# Designing a minibinder for 4-carboxymuconolactone decarboxylase

Our target was 4-carboxymuconolactone decarboxylase from Alphaproteobacteria.

Target sequence: MSRLDFDENAFFQAGKEVWFEMRGPAVAQKAMDEAAQHEMTRDLRQFLFEHCFGAVWNRPGLERVTRSTITISVLTALGRTEELKSHIRMGLNNGLTREELKEIFLHVGVYAGVPTAVAAVRAAMEVFAELDKPAG

Starting binder: SGAFADVDFDDPDDVEALLDVLTGFVEAVKAGEEPTEEQQDAFDVFAEYYLENPDNASISRELNVIYNIGKNYLLFKEAQ

Folding the sequences together gives this model.
Amino acid sequence: MSRLDFDENAFFQAGKEVWFEMRGPAVAQKAMDEAAQHEMTRDLRQFLFEHCFGAVWNRPGLERVTRSTITISVLTALGRTEELKSHIRMGLNNGLTREELKEIFLHVGVYAGVPTAVAAVRAAMEVFAELDKPAG
Amino acid sequence: SGAFADVDFDDPDDVEALLDVLTGFVEAVKAGEEPTEEQQDAFDVFAEYYLENPDNASISRELNVIYNIGKNYLLFKEAQ
Repeated sequence: MSRLDFDENAFFQAGKEVWFEMRGPAVAQKAMDEAAQHEMTRDLRQFLFEHCFGAVWNRPGLERVTRSTITISVLTALGRTEELKSHIRMGLNNGLTREELKEIFLHVGVYAGVPTAVAAVRAAMEVFAELDKPAG
Repeated sequence: SGAFADVDFDDPDDVEALLDVLTGFVEAVKAGEEPTEEQQDAFDVFAEYYLENPDNASISRELNVIYNIGKNYLLFKEAQ
């Protein structure tokens, strides 16, 4: 058997729903199937659904677009480029515009340094280029 | 081509009609269902307009979300 089981408790289910909505169901399902093939990745995904998406993102006190703005800002400042690209995609799906992303990177650059803004802009332009690929 | 080939993006009635169909397109994608031919035609017209406005400052937040969800779906479907 190549697929391990998740503990589908209430926090997991809430986090899965949130993440699937932000990522898109088809892409999210493929990532879930891949994570389930190994104990280390299965356990990490379990943890993320319970504690990140189920416990924090699912709270009603901030809109998802606001949570994306915070997350993108932190990842920009930390220089976490691969996680930043993922959250740029989810931020766009949650309602951030490309203009707002520009303003976020400029703002973070004032406080965390211009090189962090440069790297974030580069990451965003890569995401935009993939989204804007011509059909067939 | 199709019913949306002549959309005037400066005409609020044309934009409203397009948005109604695009809402159906996004609902189908979110449900894991195949969009109708009309919904796909509407999205193709809209996506072409979107690409002509690269800074997207004049495009509503709702339409930006529609573009991003639809492109993600179509690119994933093409890769399968």

Every structure and binding outcome here was computed, and none was measured in an assay.

## The binder's third helix

Trial 1 changed asparagine 56 to tyrosine, lysine 71 to tryptophan, phenylalanine 76 to methionine and glutamate 78 to threonine. This variant was a weaker predicted binder than the starting design. Neither could be placed reliably on the target, so contacts offered no explanation.

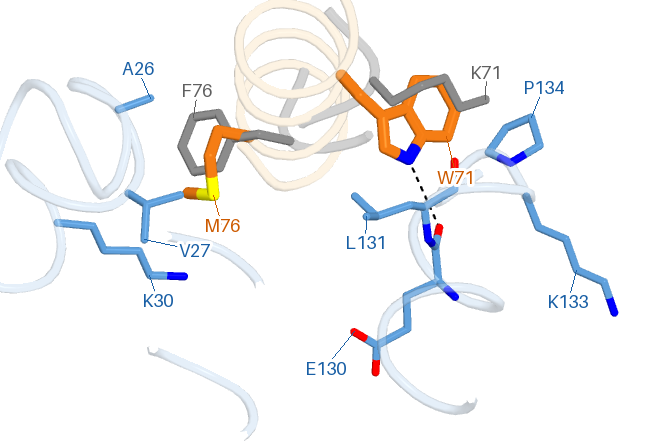
Lysine 71 to tryptophan and phenylalanine 76 to methionine near target Val27 and Leu131, with old side chains gray, new ones orange and target residues blue. In every panel, a dashed line is a polar contact in that particular model; some don't hold up in repeat predictions, and the text doesn't count them.

Trial 2 introduced leucine 51 to serine and leucine 75 to phenylalanine, which decreased predicted affinity. Again there was no trustworthy complex to interpret, and we kept the starting design.

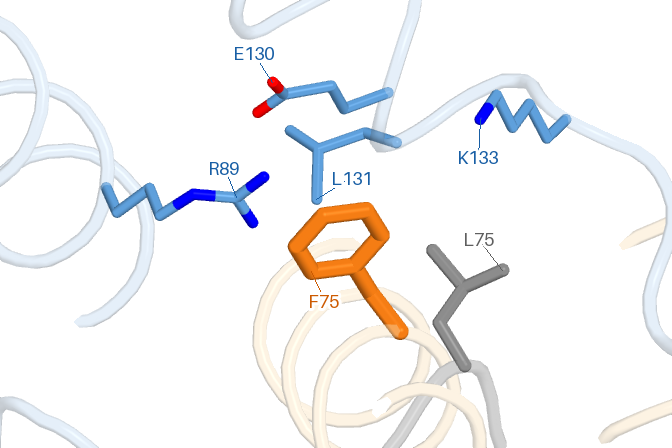
Leucine 75 to phenylalanine, with target Arg89, Glu130 and Leu131.

In trial 3, grafting on valine 29 to isoleucine and asparagine 72 to glutamine greatly improved the modelled grip. Now we had a defined complex. On helix 3, Gln72 hydrogen-bonded to target Arg23, Asn93 and the Arg89 backbone, and rested against Arg89 and Leu131. On helix 1, Ile29 only grazed target Pro25. Glutamine's extra methylene may have brought its amide within reach of those partners, although the mutations were not tested separately. Both went forward, and this became the current lead.

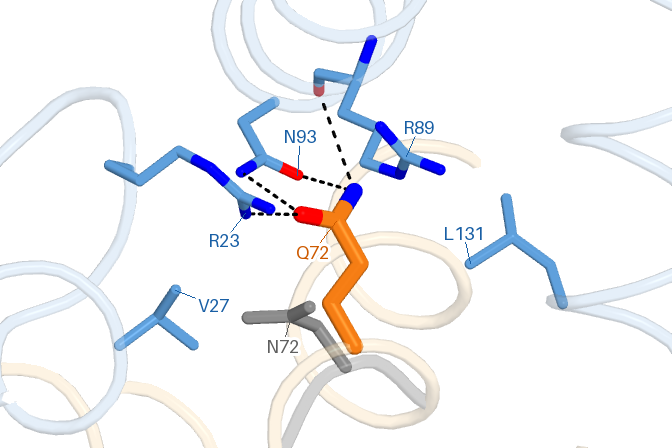
Asparagine 72 to glutamine, with target Arg23, Arg89 and Asn93.

## Around target Leu92, Asn93 and Asp132

Trial 4 combined leucine 51 to methionine, arginine 61 to tyrosine, asparagine 68 to glycine and phenylalanine 76 to leucine. For predicted binding, this was highly detrimental, and no reliable pose remained. In the current lead, Arg61 formed a salt bridge with target Glu100 and a hydrogen bond to the Gly95 backbone. Leu51 lay against target Asp132, Asn68 against Leu92, and Phe76 against Ala26, Val27 and Lys30. With all four replaced, we could not single one out.

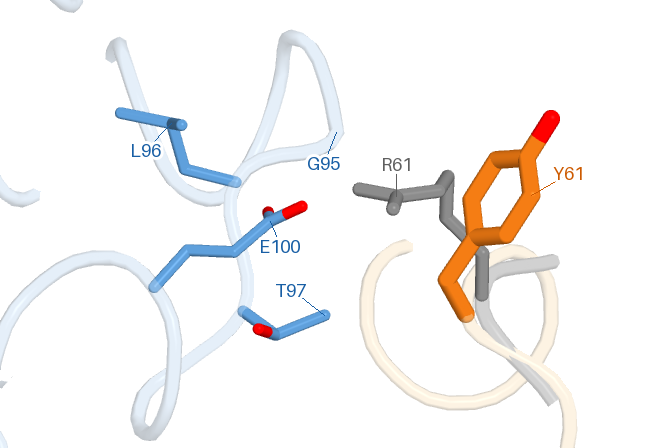
Arginine 61 to tyrosine, overlaid on the earlier pose, with target Gly95 and Glu100.

In trial 5, with glycine 32 to valine and asparagine 68 to methionine, computed recognition was much poorer than in the current lead. Met68 kept the contact with target Leu92, and Val32 packed against Pro25, which the loop glycine had only brushed. Elsewhere, however, binder Tyr67 lost its hydrogen bond to target Asp132. Perhaps the larger side chains shifted the binder's seating.

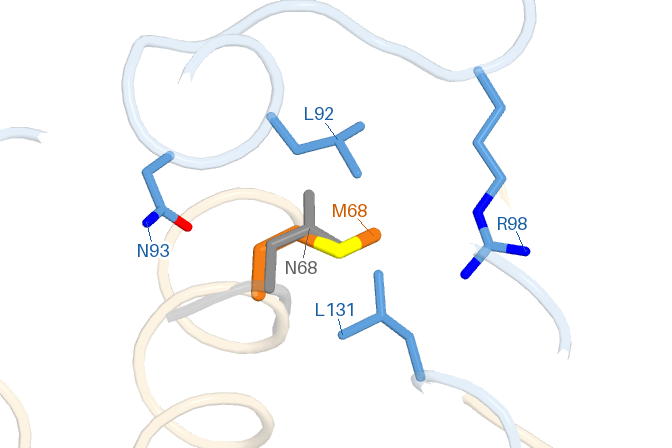
Asparagine 68 to methionine, with target Leu92, Asn93 and Arg98.

Trial 6, leucine 51 to tyrosine with glutamine 72 to tryptophan, gave a far weaker predicted binder with no dependable pose. Leu51 had touched target Asp132, while Gln72 had linked Arg23, Arg89 and Asn93. A bulky indole probably could not stand in for an amide that both donates and accepts hydrogen bonds.

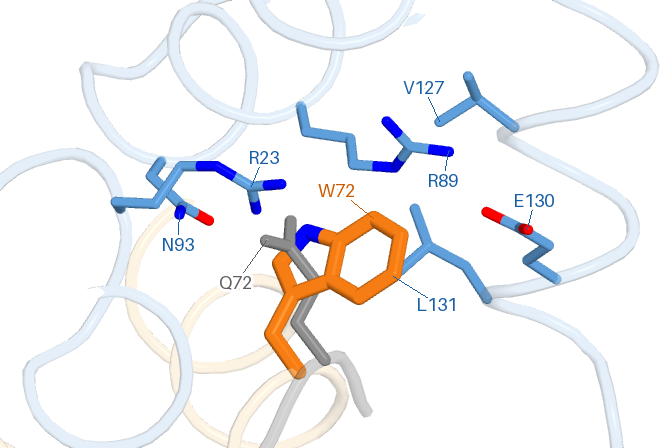
Glutamine 72 to tryptophan, with target Arg23, Arg89 and Asn93.

Trial 7 introduced glutamine 39 to glutamate and leucine 51 to glutamate, both on helix 2, and predicted affinity fell sharply. Position 39 had no lasting contact either way, but Glu51 gave up the packing on target Asp132, plausibly through repulsion between like charges. Binder Tyr67 also lost its hydrogen bonds to Leu131 and Asp132, and Gln72 its bond to Arg23. Binder Leu75 gained only a contact with target Ala135.

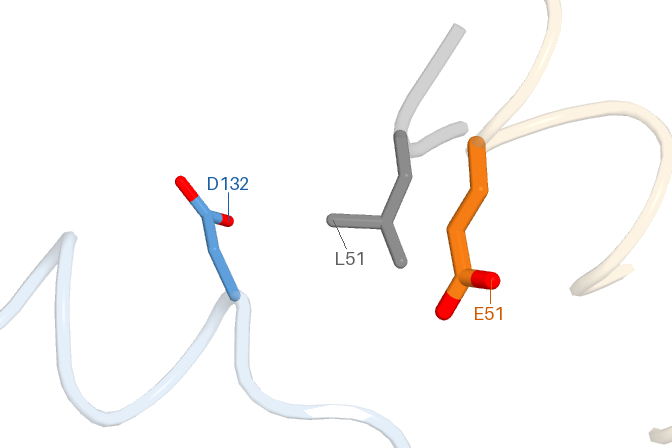
Leucine 51 to glutamate, with target Asp132.

In trial 8, adding arginine 61 to leucine and asparagine 68 to glutamate greatly loosened the modelled grip, leaving the binder's placement uncertain. Leucine could supply neither arginine's charge for target Glu100 nor its hydrogen bond to Gly95. Glutamate also put a charge where asparagine had met hydrophobic Leu92. Either change might have been costly.

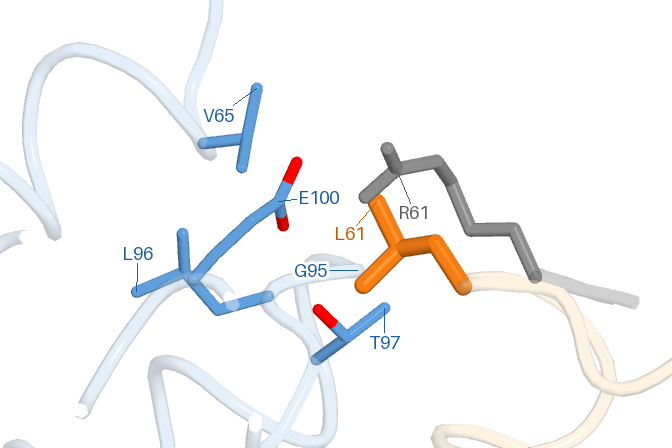
Arginine 61 to leucine, overlaid on the earlier pose, with target Gly95 and Glu100.

Trial 9 brought isoleucine 29 to leucine, asparagine 64 to tyrosine, asparagine 68 to arginine and glutamate 78 to arginine. The set was very harmful to predicted binding and yielded no credible pose. Of the original residues, only Asn68 had made a substantial contact, with target Leu92. A long, charged arginine may have fitted poorly there, especially with target Arg89 and Arg98 nearby.

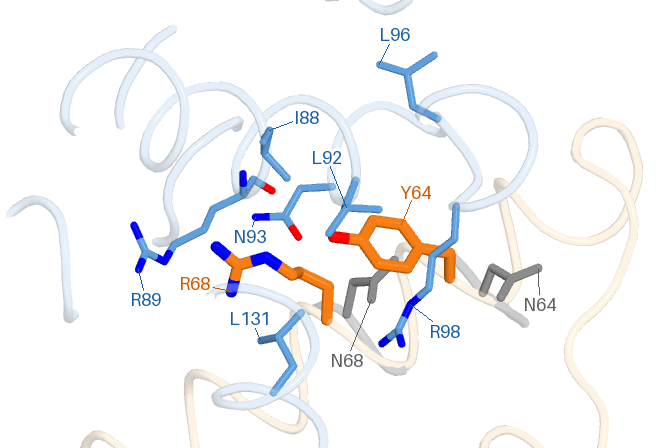
Asparagine 68 to arginine and asparagine 64 to tyrosine, overlaid on the earlier pose, with target Arg89, Leu92 and Arg98.

With asparagine 68 to glutamine and glutamine 72 to tyrosine, in trial 10, computed recognition fell far below that of the current lead. The pose was again unresolved. Both side chains had grown, one beside target Leu92 and the other in the Arg23 and Asn93 network, so crowding or lost hydrogen bonds were plausible causes.

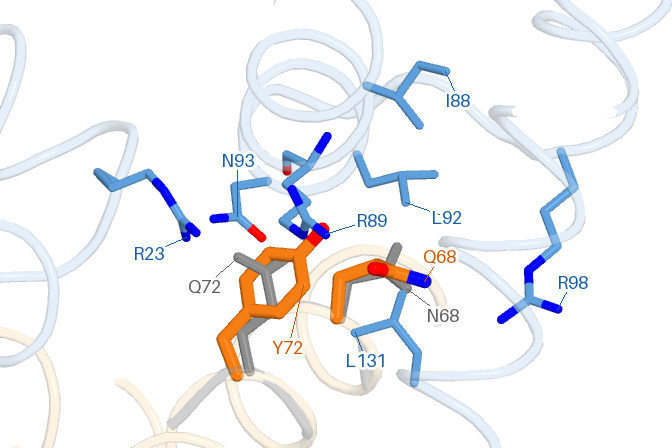
Glutamine 72 to tyrosine and asparagine 68 to glutamine, overlaid on the earlier pose, with target Arg23, Leu92 and Asn93.

## The flanks near target Pro25 and Leu131

Trial 11, leucine 51 to lysine with asparagine 56 to tyrosine, produced a weaker predicted binder. Lys51 kept the packing on target Asp132 and added a hydrogen bond to its backbone, while binder Asn64 gained one to the Leu96 backbone. Loop position 56 lost only a faint touch on target Arg98. These contacts did not account for the decline.

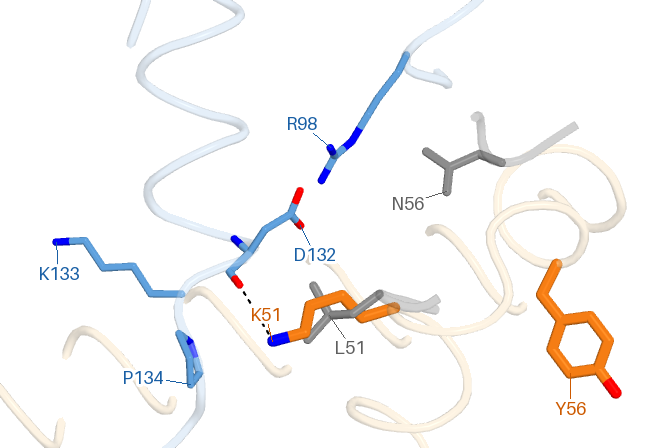
Leucine 51 to lysine and asparagine 56 to tyrosine, with target Arg98 and Asp132.

Trial 12 introduced isoleucine 29 to valine, isoleucine 69 to valine, phenylalanine 76 to alanine and glutamine 80 to glutamate, lowering predicted affinity. Positions 29 and 80 stayed marginal, and Val69 still lay against target Asn93, gaining a hydrogen bond through its own backbone. But where Phe76 had covered target Ala26, Val27 and Lys30, alanine just skimmed the first two. Losing that broad nonpolar contact seemed the likeliest cause.

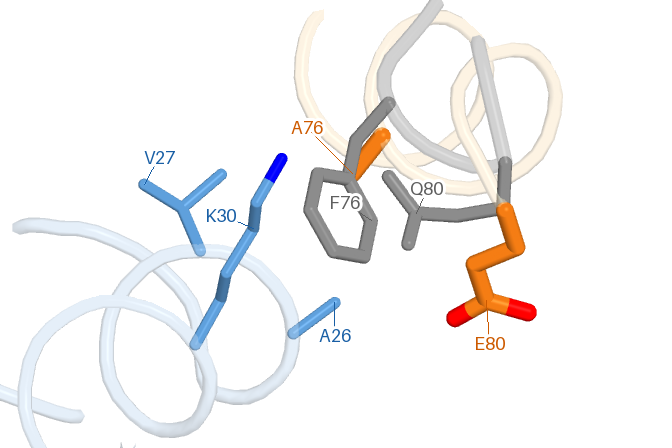
Phenylalanine 76 to alanine and glutamine 80 to glutamate, with target Ala26, Val27 and Lys30.

In trial 13, grafting on lysine 30 to methionine and serine 60 to threonine tightened the modelled grip. The binder's Lys30, on helix 1, had hardly reached target Pro25, whereas Met30 packed against both Pro25 and Glu21. A flexible, uncharged side chain may have settled more easily on the proline ring. Loop position 60 had no persistent contact before or after. Both mutations joined the current lead.

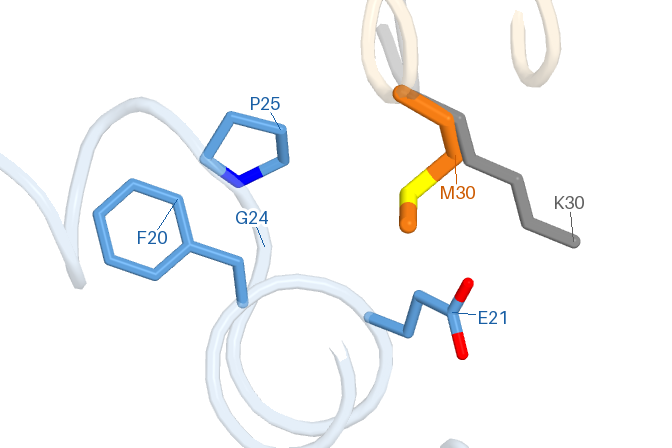
Lysine 30 to methionine, with target Glu21 and Pro25.

Trial 14 combined leucine 51 to isoleucine, asparagine 56 to aspartate, tyrosine 67 to phenylalanine and leucine 75 to isoleucine. Together they were beneficial for predicted binding. Ile51 still met target Asp132, Ile75 still met Glu130 and Leu131, and position 56 made no stable contact. On helix 3, Phe67 traded tyrosine's hydrogen bonds to Asp132 and the Leu131 backbone for packing on Leu131. Those bonds were therefore dispensable in this setting, perhaps because nonpolar contact served as well. All four mutations entered the current lead, with the credit shared.

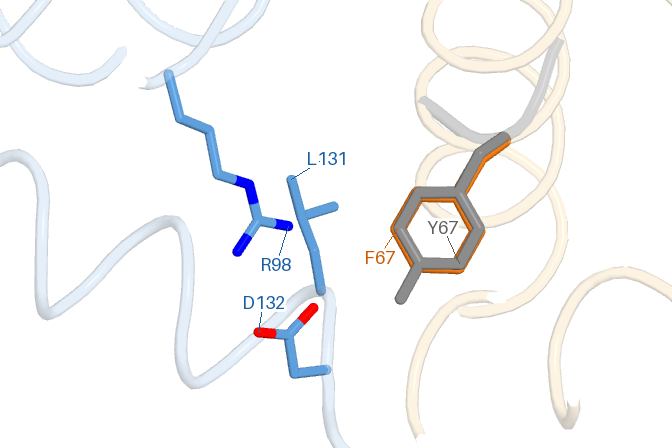
Tyrosine 67 to phenylalanine, with target Leu131 and Asp132.

## The polar sites at target Glu100 and Arg23

In trial 15, with isoleucine 51 to glutamate, threonine 60 to asparagine, arginine 61 to alanine and glutamate 62 to aspartate, computed recognition was far poorer than in the current lead. No convincing pose survived. Positions 60 and 62 had held no regular contacts, so suspicion fell on the lost arginine links to target Gly95 and Glu100, and on an acid replacing the isoleucine beside Asp132.

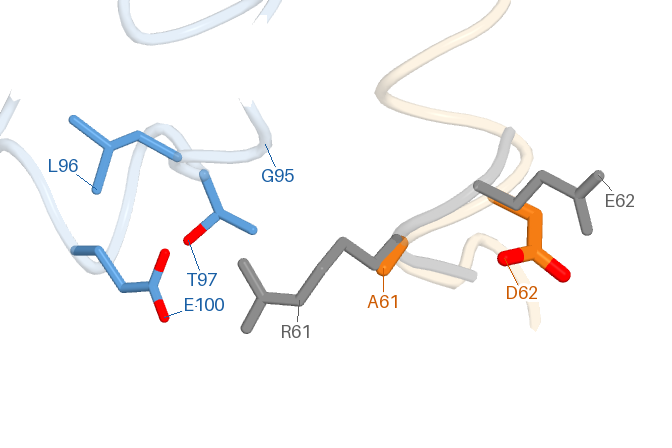
Arginine 61 to alanine and glutamate 62 to aspartate, overlaid on the earlier pose, with target Gly95 and Glu100.

Trial 16, arginine 61 to glutamate with asparagine 64 to aspartate, made a much weaker predicted binder that could not be placed with confidence. Asn64 had only glanced off target Thr97, but Arg61 had paired with Glu100. Two new negative charges probably turned that attraction into repulsion.

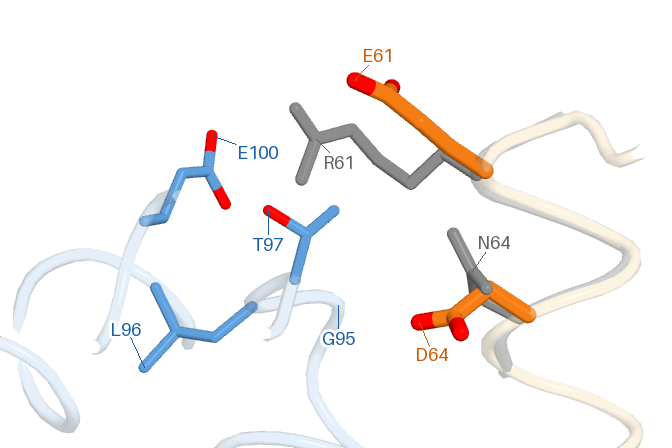
Arginine 61 to glutamate and asparagine 64 to aspartate, overlaid on the earlier pose, with target Thr97 and Glu100.

Trial 17 introduced isoleucine 51 to valine, asparagine 68 to glutamate, glutamine 72 to leucine and phenylalanine 76 to isoleucine. Predicted affinity dropped steeply, and the pose became unreliable. All four positions had touched the target. Leucine could not make Gln72's side-chain hydrogen bonds, and isoleucine offered target Ala26 and Val27 less surface than phenylalanine, so several losses may have added up.

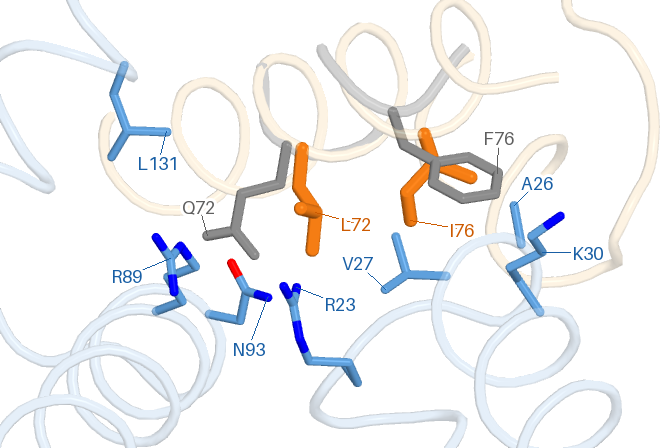
Glutamine 72 to leucine and phenylalanine 76 to isoleucine, overlaid on the earlier pose, with target Arg23, Val27 and Asn93.

In trial 18, adding methionine 30 to lysine and glutamine 72 to glutamate loosened the modelled grip considerably. Glu72 formed salt bridges with target Arg23 and Arg89, but lost the hydrogen bonds to Asn93 and the Arg89 backbone. A carboxylate cannot donate hydrogen bonds and is costly to bury, which may have outweighed the charge pairing. The binder's Lys30 also gave up methionine's packing on Glu21 and Pro25, and its Tyr73 came off target Ala26.

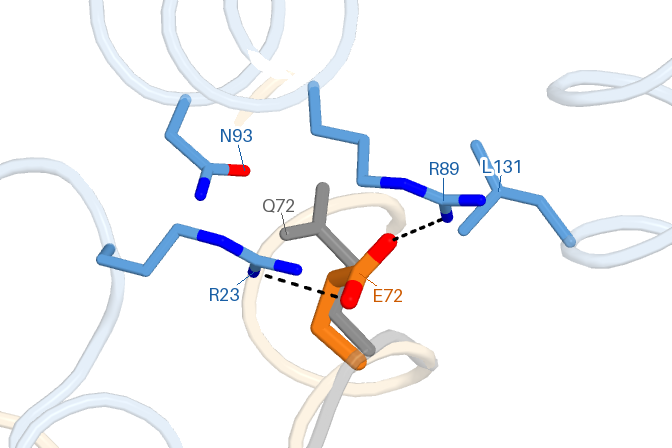
Glutamine 72 to glutamate, with target Arg23, Arg89 and Asn93.

Trial 19 combined methionine 30 to phenylalanine, isoleucine 69 to arginine, lysine 71 to asparagine and glutamine 72 to glutamate. This was severely detrimental to predicted binding, with no secure pose. Besides replacing Met30 and Gln72, it disturbed Ile69, which had rested on target Asn93, and Lys71, which had lain along Leu131 and hydrogen-bonded to the Lys133 backbone. Asparagine may have been too short for that role, but the effects could not be separated.

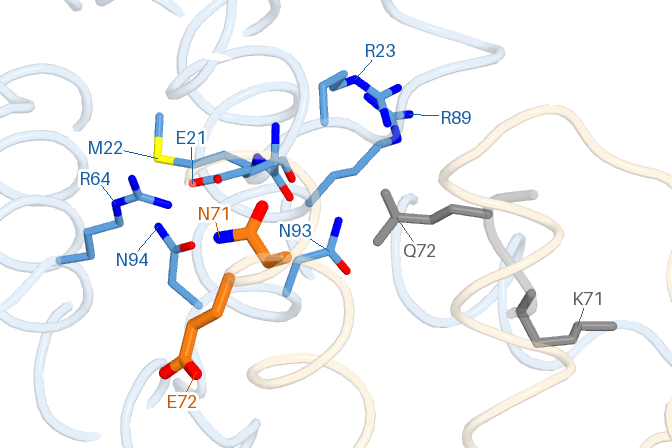
Glutamine 72 to glutamate and lysine 71 to asparagine, overlaid on the earlier pose, with target Arg23, Arg89 and Asn93.

## The interface as a whole

The best design was the one from trial 14, which also carried the mutations of trials 3 and 13. It had a confidently modelled interface and far better predicted binding than the start.

Final binder: SGAFADVDFDDPDDVEALLDVLTGFVEAIMAGEEPTEEQQDAFDVFAEYYIENPDDASITRELNVIFNIGKQYLIFKEAQ

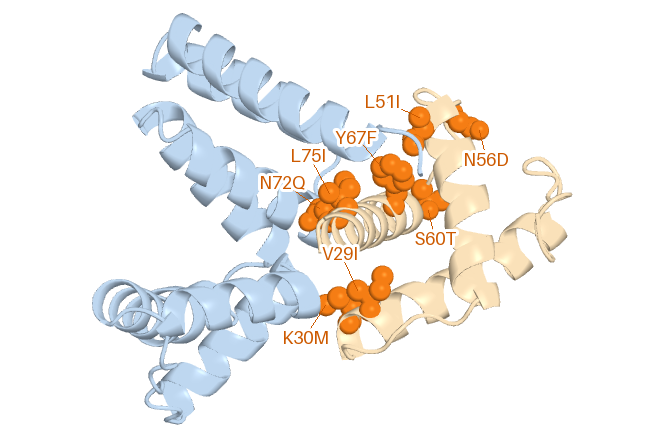
The whole final complex, with the target pale blue, the binder pale orange and side chains that differ from the start as orange spheres.

So what did this target want? The predictions favored an interface carried by the binder's third helix, with two polar anchors: a neutral glutamine at 72 for target Arg23, Arg89 and Asn93, and an arginine at 61 for Glu100 and the Gly95 backbone. Between them, they favored a compact asparagine at 68 against target Leu92 and isoleucine at 69 against Asn93.

Around those anchors, the preferred side chains were mostly nonpolar. Binder Phe67, Ile75 and the long Lys71 gathered on target Leu131, while Tyr73 met Ala26 and Phe76 covered Ala26, Val27 and Lys30. On the flanks, binder Met30 lay on target Glu21 and Pro25, and Ile51 on Asp132.

Since mutations always came in groups, each preference remained an inference. With that caution, the predictions argued against replacing Arg61 or Asn68, shrinking Phe76, putting an acid at 51, or exchanging Gln72 for an aromatic, aliphatic or acidic side chain, even one that formed salt bridges.